Scientist: An isoleucine offers its greasy side chain from a helix of ribosome-binding factor A from Clostridia. That protein is our target, and we start from a helical minibinder of 79 residues.

Target: MSNNRPARVGDEIRRELADLLQHEVRDPRIPQLTSITAVEVSGDLSHANVFVSVMGSEEEKKACFQALSKAQGFFRTEIGKRMRLRVVPELHFKEDDSIDHAFRLNRLIDQAMGRVKASSASDSADTAVPAGDTTEPDGDLN

Starting binder: MIERMERRLREAFRENAAEARRVVKEYLREFEEMLEESLRRSEEEQRRELEELKRNLNRFLRLYLRLHMRMIMRERRRQ

Backbone model:
């Protein structure tokens, strides 16, 4: 039988943390659009990875995670009260970089398409005719 | 792969957020592997394939963002 309890506890912690961030936390280092994307609780329920999506510069993200980590005691106390847990998992805040990863993949594709286009232009330039140079960037998403 | 992964993402959001995150990470890893394979092909076939890969990446990303926002907004209304 698979162990569904860590998954259920994790999802409930996610909901409670989201509510706490929305209603109880007033730290300006935590941007308004910060969201808890997932919570993964260890099998013995002693630790939880809290995945957080933060929009901002690297400096703003760093400040946000520092604020979240500093507030761990507050979060654990409130989670314990709301969920009536015997043992409240230790919270480890981690960045969810999925959107940044997708952007990086888009840039890699744009760069590769630019190289393919540049290679075709180079082949044209090898024939000493620059005429093929006129309008192709409209389809290039660089 | 894109239709299968989109179906899996929808199913994962019905289960829990941790499963949805795992599906997203899996898709991005598999996508990166396909991209690397595509980059080794001939220039003409590569361009057409890269364009399709880009469309599929963005299609999946939009689905993920829509489902994630629905989860957030549904939970805020319960509060």

Colleague: That is the target's Ile109. All the structures and binding verdicts here are predicted, and none is measured. Each step makes substitutions in the reference, the best binder so far.

Scientist: What happens with Arg21 to Val, Leu50 to Phe, Met71 to Gln and Arg76 to Ser together?

Colleague: The calculation disfavors them. In the binder's second helix, Val21 gives up salt bridges to target Glu40 and Asp96. In the third, Ser76 loses target Gln22, Phe50 keeps the leucine's partners, and Gln71 hydrogen-bonds to target Arg14. The lost charge pairing may matter, but no substitution is isolated.

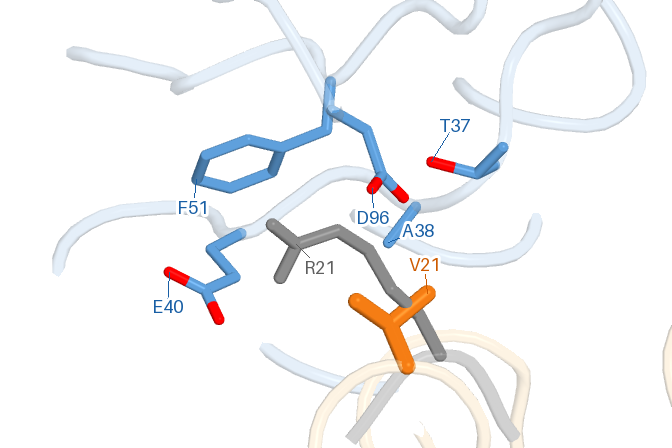
Arg21 to Val near target Glu40, Phe51 and Asp96, with the old side chain gray, the new one orange and target residues blue. Only one of the repeated predictions is pictured each time, with dashes for its possible hydrogen bonds; the text follows the consensus of the predictions, so the two can differ.

Scientist: And Leu65 to Ile, in the third helix?

Colleague: The calculation is indifferent, so Leu65 stays. Both similarly sized hydrocarbons rest against target Ile99.

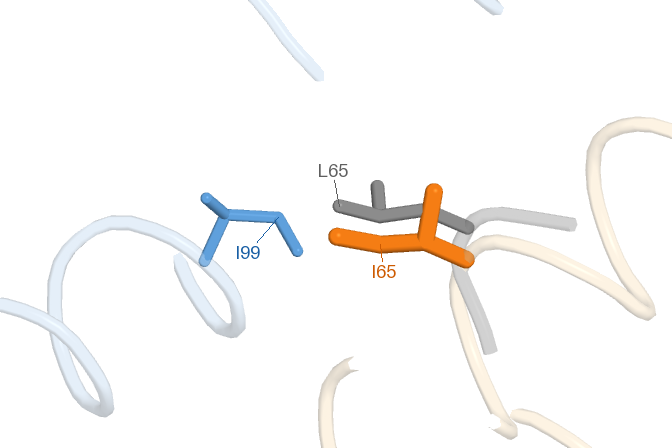
Leu65 to Ile beside target Ile99.

Scientist: Next door, Tyr64 to Arg?

Colleague: That is disfavored. The tyrosine only grazes target Thr37 and Asp96. Arginine gains a hydrogen bond to target Ser98, but binder Arg21 and Lys25 lose their salt bridges to Asp96 and Asp97, which may outweigh it.

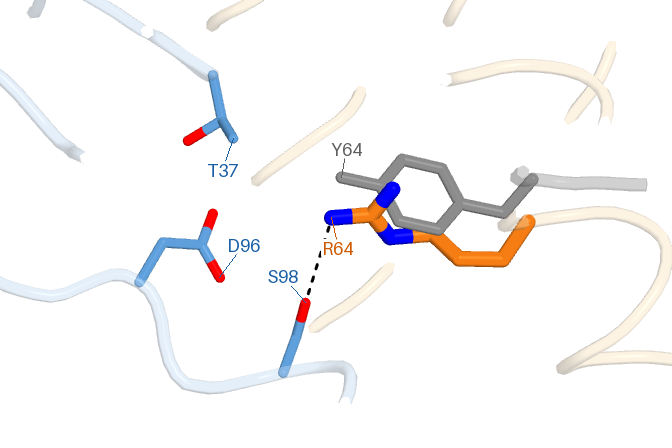
Tyr64 to Arg near target Thr37, Asp96 and Ser98.

Scientist: How does Leu57 to Phe fare, in the same helix?

Colleague: It is favored by the calculation and becomes the reference. Leucine lies against target Leu105 and Asn106, while the ring also reaches Ala102 and Ile109. Binder Phe31 loses its packing, but the broader cover of this largely nonpolar helix face seems to compensate.

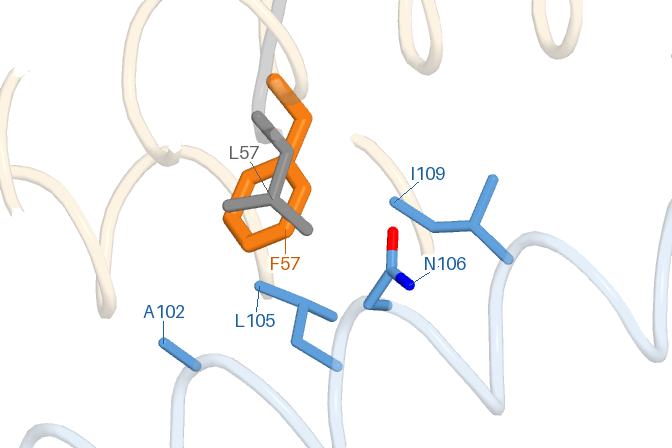
Leu57 to Phe against target Ala102, Leu105, Asn106 and Ile109.

Scientist: What about Leu35 to Val, in the second helix?

Colleague: The calculation disfavors it. Valine still meets target Leu108 and Ile109, though being shorter it may fit less snugly. Binder Leu65 also slips off target Phe103.

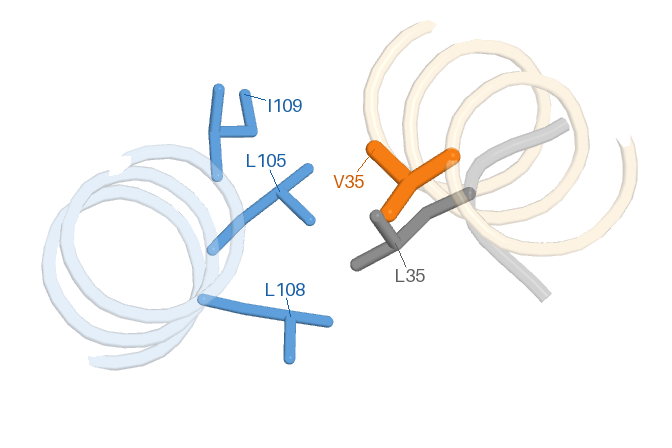
Leu35 to Val near target Leu105, Leu108 and Ile109.

Scientist: Suppose we combine Leu28 to Glu, Leu50 to Lys, Asn58 to Asp and Tyr64 to Phe.

Colleague: That set is strongly disfavored, with no reliable binding arrangement predicted. Leu28 had covered target Ser98, His101 and Ala102, and Leu50 target Ala112 and Met113. Burying charges there is plausibly costly. Still, Asn58, near target Asn106, and Tyr64, on Ser98 and Ile99, change too, so blame cannot be assigned.

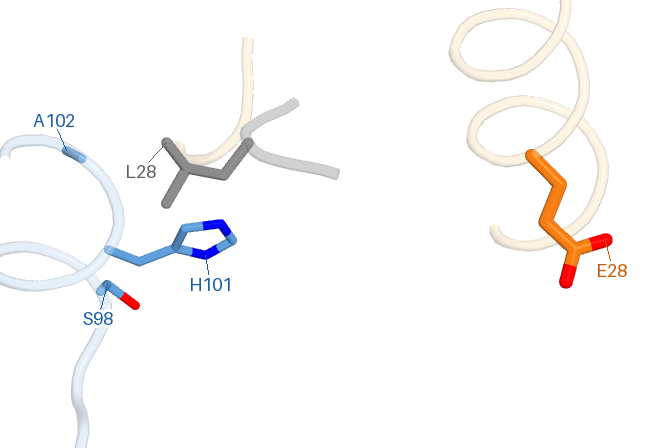
Leu28 to Glu near target Ser98, His101 and Ala102, with the variant laid onto the earlier design's pose.

Scientist: And Leu39 to Val, Phe57 to Tyr, Leu65 to Asn and Glu75 to Asp?

Colleague: The calculation disfavors these heavily. Tyr57 keeps most of the ring's packing and hydrogen-bonds to the backbone of target Ala102, and Asp75 retains the salt bridge to target Arg14. Val39 loses a marginal contact, Asn65 leaves target Phe103, and binder Tyr64 and His68 leave Ile99. Thinner nonpolar packing could explain the combined loss.

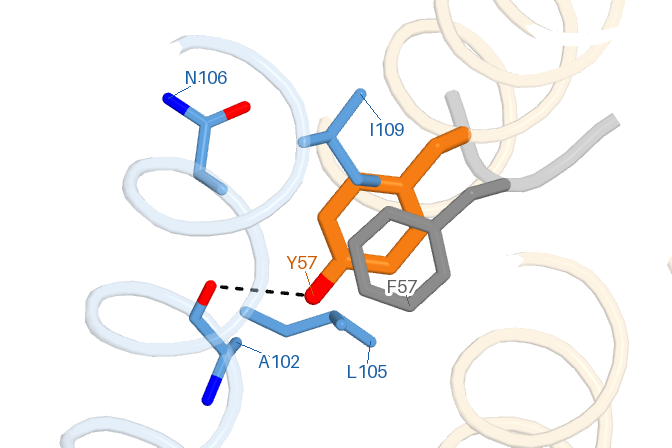
Phe57 to Tyr among target Ala102, Leu105, Asn106 and Ile109.

Scientist: What does Phe57 to Val do alone?

Colleague: It is disfavored by a wide margin. Valine holds on to target Ile109 but loses Ala102, Leu105 and Asn106, despite a new hydrogen bond from binder Asn58 to Asn106. The order of valine, leucine, then phenylalanine suggests that this spot rewards nonpolar bulk.

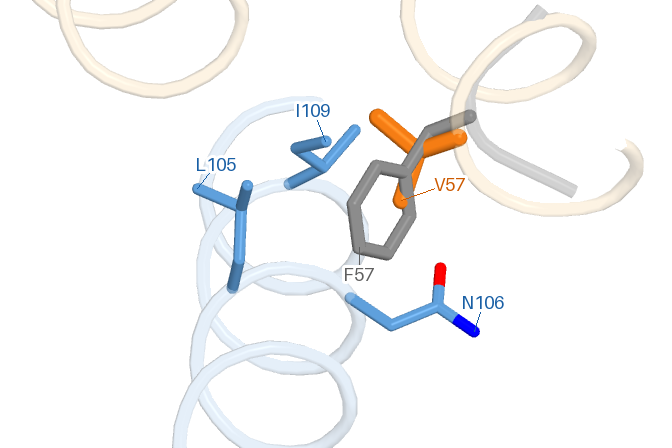
Phe57 to Val near target Leu105, Asn106 and Ile109, with the old binder laid onto the new pose.

Scientist: And Leu35 to Gln?

Colleague: The calculation strongly disfavors that, and cannot place the binder with confidence. Leucine's partners, target Leu108 and Ile109, have no side-chain hydrogen bonds to offer an amide. Taken with valine, this suggests that both reach and oiliness matter here.

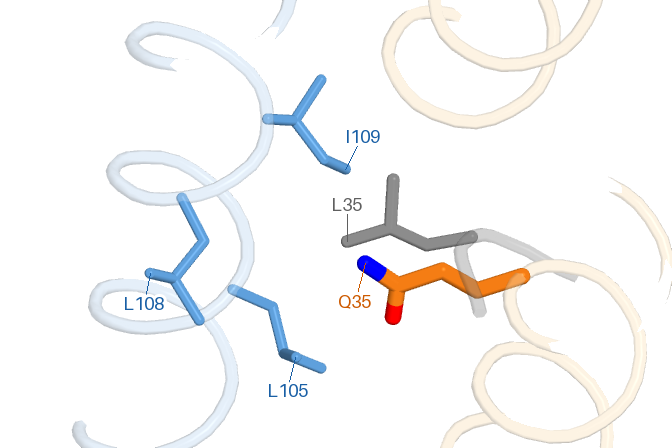
Leu35 to Gln near target Leu105, Leu108 and Ile109.

Scientist: How about Arg47 to Met, early in the third helix?

Colleague: This one is favored, and the new reference carries it along with Phe57. Arginine packs only against target Val116, whereas methionine adds Met113 and Lys117. A flexible, uncharged chain probably suits those nonpolar neighbors and avoids a positive charge near the lysine.

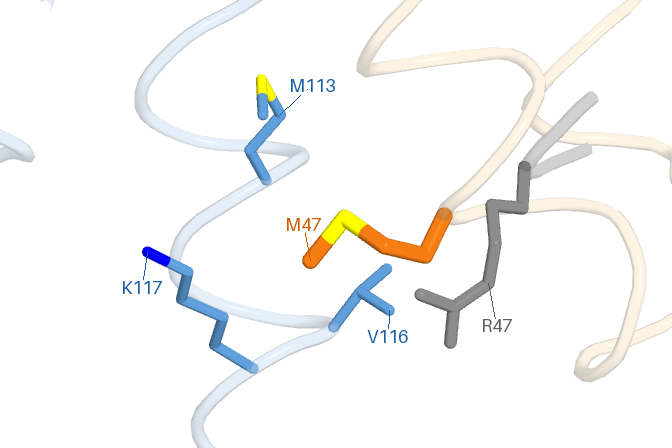
Arg47 to Met beside target Met113, Val116 and Lys117.

Scientist: Now Leu35 to Gln with Leu61 to Ile, Leu65 to Tyr and Arg78 to Phe?

Colleague: The group is sharply disfavored, and the predicted placement is uncertain. Leu61 and Leu65 had rested on target Phe103, and Arg78 sat near the like-charged target Arg15. Gln35 alone was enough to unsettle the pose earlier, so we learn little about the others.

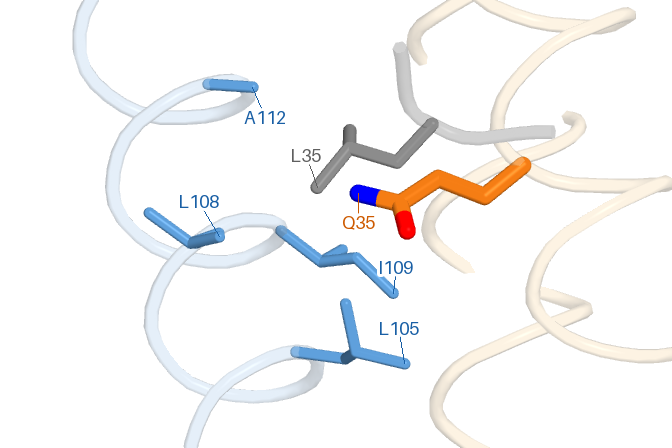
Leu35 to Gln near target Leu105, Leu108, Ile109 and Ala112.

Scientist: What of Glu51 to Arg, in the third helix?

Colleague: It is disfavored by the calculation. Glutamate leans on target Met113, which arginine hardly reaches. Farther off, binder Arg22 loses its salt bridge to target Glu40. Either loss might contribute.

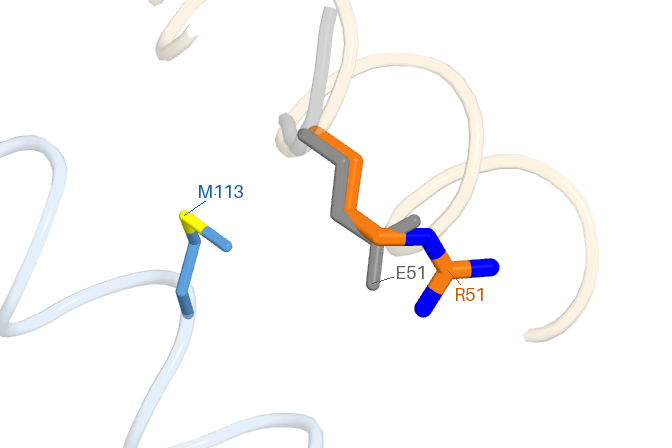
Glu51 to Arg beside target Met113.

Scientist: And Tyr64 to Met?

Colleague: The calculation disfavors it strongly. The ring packs on target Ile99, while methionine merely brushes Ala102. Losing that packing may hurt, though it hardly explains so large a drop.

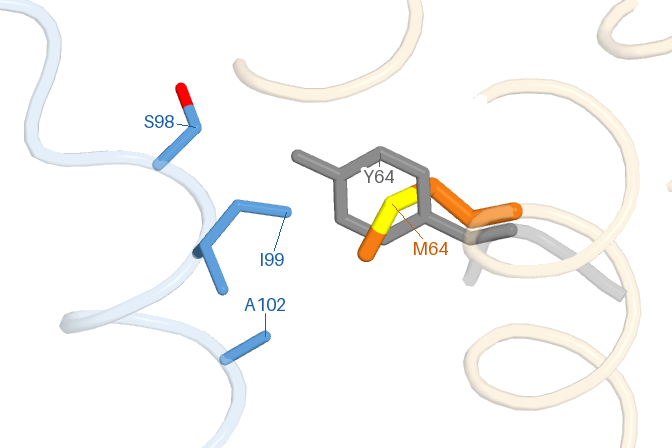
Tyr64 to Met near target Ser98, Ile99 and Ala102.

Scientist: One helical turn back, Leu61 to Lys?

Colleague: That comes out disfavored. Lysine trades the leucine's contact with target Phe103 for packing on Ala102 and a hydrogen bond to Asn106. The bond probably fails to repay the cost of partly burying a charge.

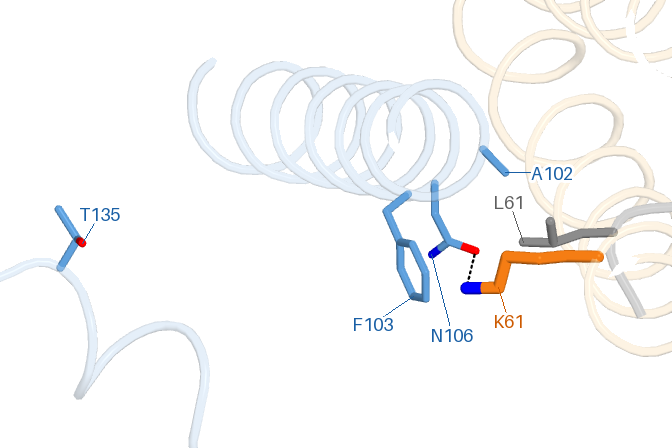
Leu61 to Lys near target Ala102, Phe103 and Asn106.

Scientist: Farther along, His68 to Tyr?

Colleague: It is neither favored nor disfavored, so the reference stands. Both rings lie on target Thr37 and Ile99. Tyrosine adds a hydrogen bond to target Ser35 without a clear benefit.

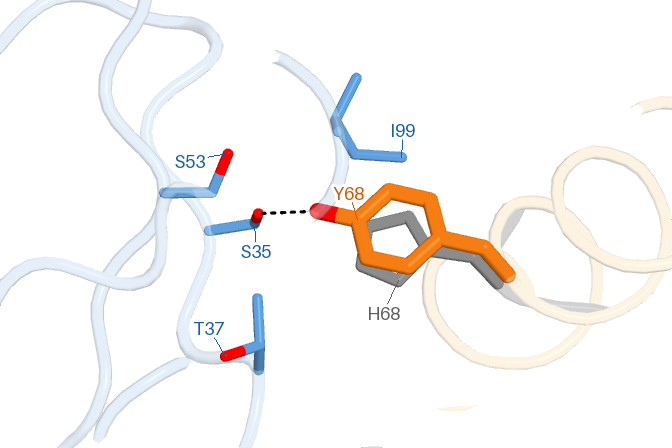
His68 to Tyr near target Ser35, Thr37 and Ile99.

Scientist: What if Glu51 to Arg, Tyr64 to Met, His68 to Tyr and Glu75 to Asp come together?

Colleague: The calculation favors the combination, and all four enter the reference. Arg51 and Met64 make only glancing contact, Tyr68 rests on target Thr37, and Asp75 keeps the salt bridge to target Arg14 while shedding the glutamate's packing. Elsewhere, binder Glu43 hydrogen-bonds to target Ser119, Leu65 meets Ile99, and Met71 meets Thr37.

Scientist: Yet Arg51 and Met64 were each disfavored alone.

Colleague: And Tyr68 was neutral, while Asp75 has no solo test. A small shift in seating may be responsible, but the contacts don't settle it, and no single substitution earns the credit.

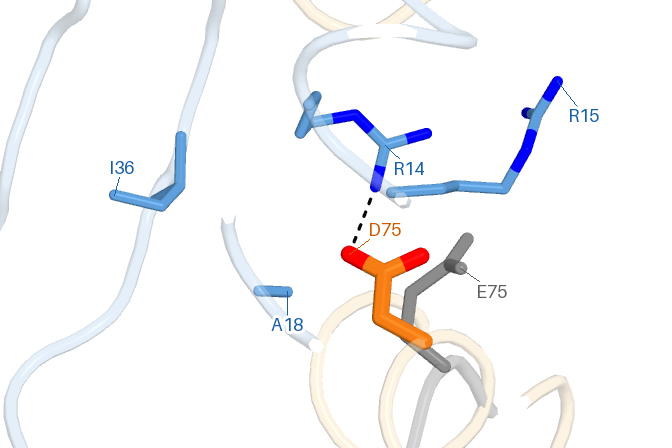
Glu75 to Asp near target Arg14, Arg15 and Ala18.

Scientist: And Glu37 to Arg, in the second helix?

Colleague: The calculation sees little difference, and Glu37 remains. Neither side chain stays in touch with the target. Binder Arg78 picks up target Arg15 and Glu16, to no evident advantage.

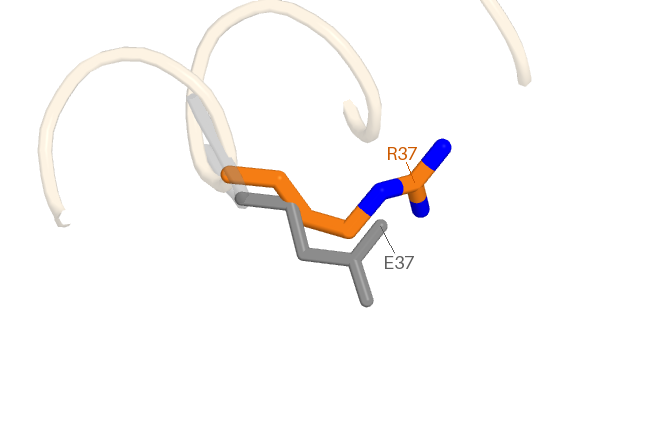
Glu37 to Arg, with no target residue close enough to be drawn.

Scientist: How do Asn16 to Gln, Arg21 to Tyr, Lys25 to His and Phe31 to Trp fare?

Colleague: Together they are heavily disfavored. Gln16, in a loop, and Trp31 remain at the margins. Tyr21 still packs on target Ala38 and Phe51 but cannot form the salt bridge to Glu40. His25 replaces the bridge to target Asp97 with a hydrogen bond to Asp96. Removing positive charge from this acidic patch is a likely cause, though it isn't isolated.

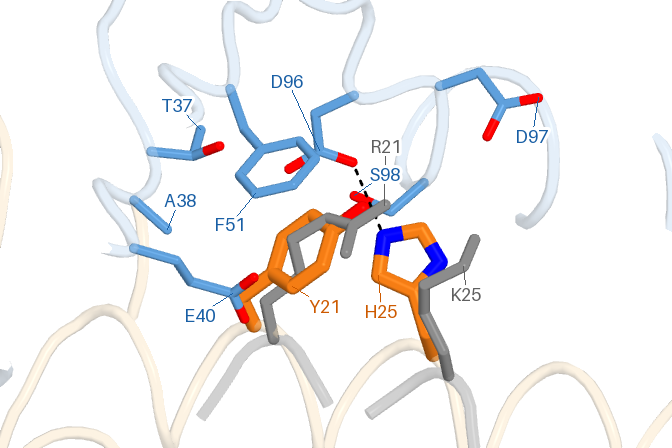
Arg21 to Tyr and Lys25 to His near target Glu40, Phe51, Asp96 and Asp97.

Scientist: And Arg21 to Asp, Arg22 to Gln, Arg76 to Met and Arg78 to Ala?

Colleague: The calculation disfavors that set by a large margin. Asp21 brings negative charge close to target Glu40 and Asp96, Gln22 loses Glu40, and binder Lys25 loses Asp97. Met76 only skims target Gln22, and position 78 has no lasting contact either way. Repulsion and broken salt bridges probably contribute.

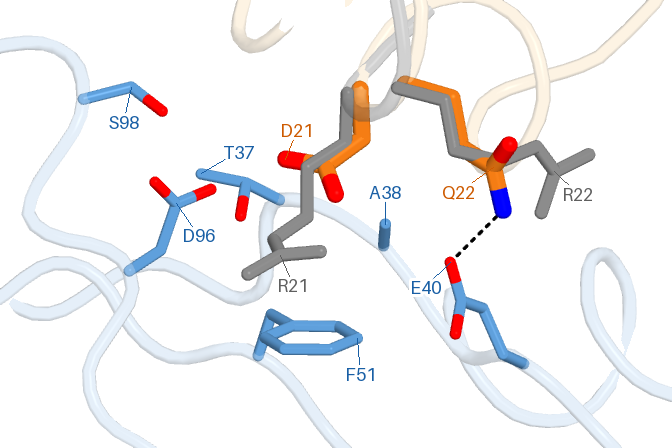
Arg21 to Asp and Arg22 to Gln near target Glu40, Phe51 and Asp96.

Scientist: Which design is best overall?

Colleague: The one carrying Met47, Arg51, Phe57, Met64, Tyr68 and Asp75. The calculation favors it greatly over the start and predicts its interface with confidence.

Final binder: MIERMERRLREAFRENAAEARRVVKEYLREFEEMLEESLRRSEEEQMRELRELKRNFNRFLRLMLRLYMRMIMRDRRRQ

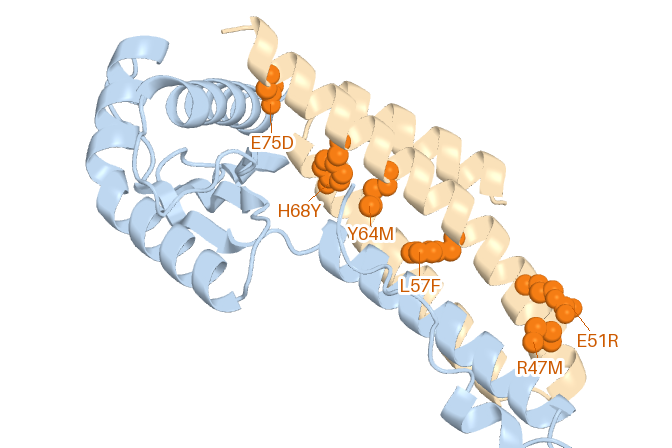
The whole final complex, with the target pale blue, the binder pale orange and the side chains that differ from the start as orange spheres.

Scientist: So what does this target want from a binder?

Colleague: The predictions favor nonpolar cover along the target helix from Ala102 to Val116. The clearest cases are binder Phe57 over Leu105 and Ile109, Leu35 against Leu108 and Ile109, and Met47 beside Met113 and Val116. Leu28 and Leu50 also pack there, though they were changed only in groups.

On less direct evidence, they favor binder Arg21, Arg22 and Lys25 facing target Glu40 and Asp97, and the favored designs all keep an acid at position 75 for target Arg14. Positions 51 and 64 depend on their accompanying substitutions. The things to avoid are a small side chain at 57, a shorter or polar one at 35, lysine at 61, loss of positive charge opposite the acidic patch, and trading nonpolar packing for a lone hydrogen bond.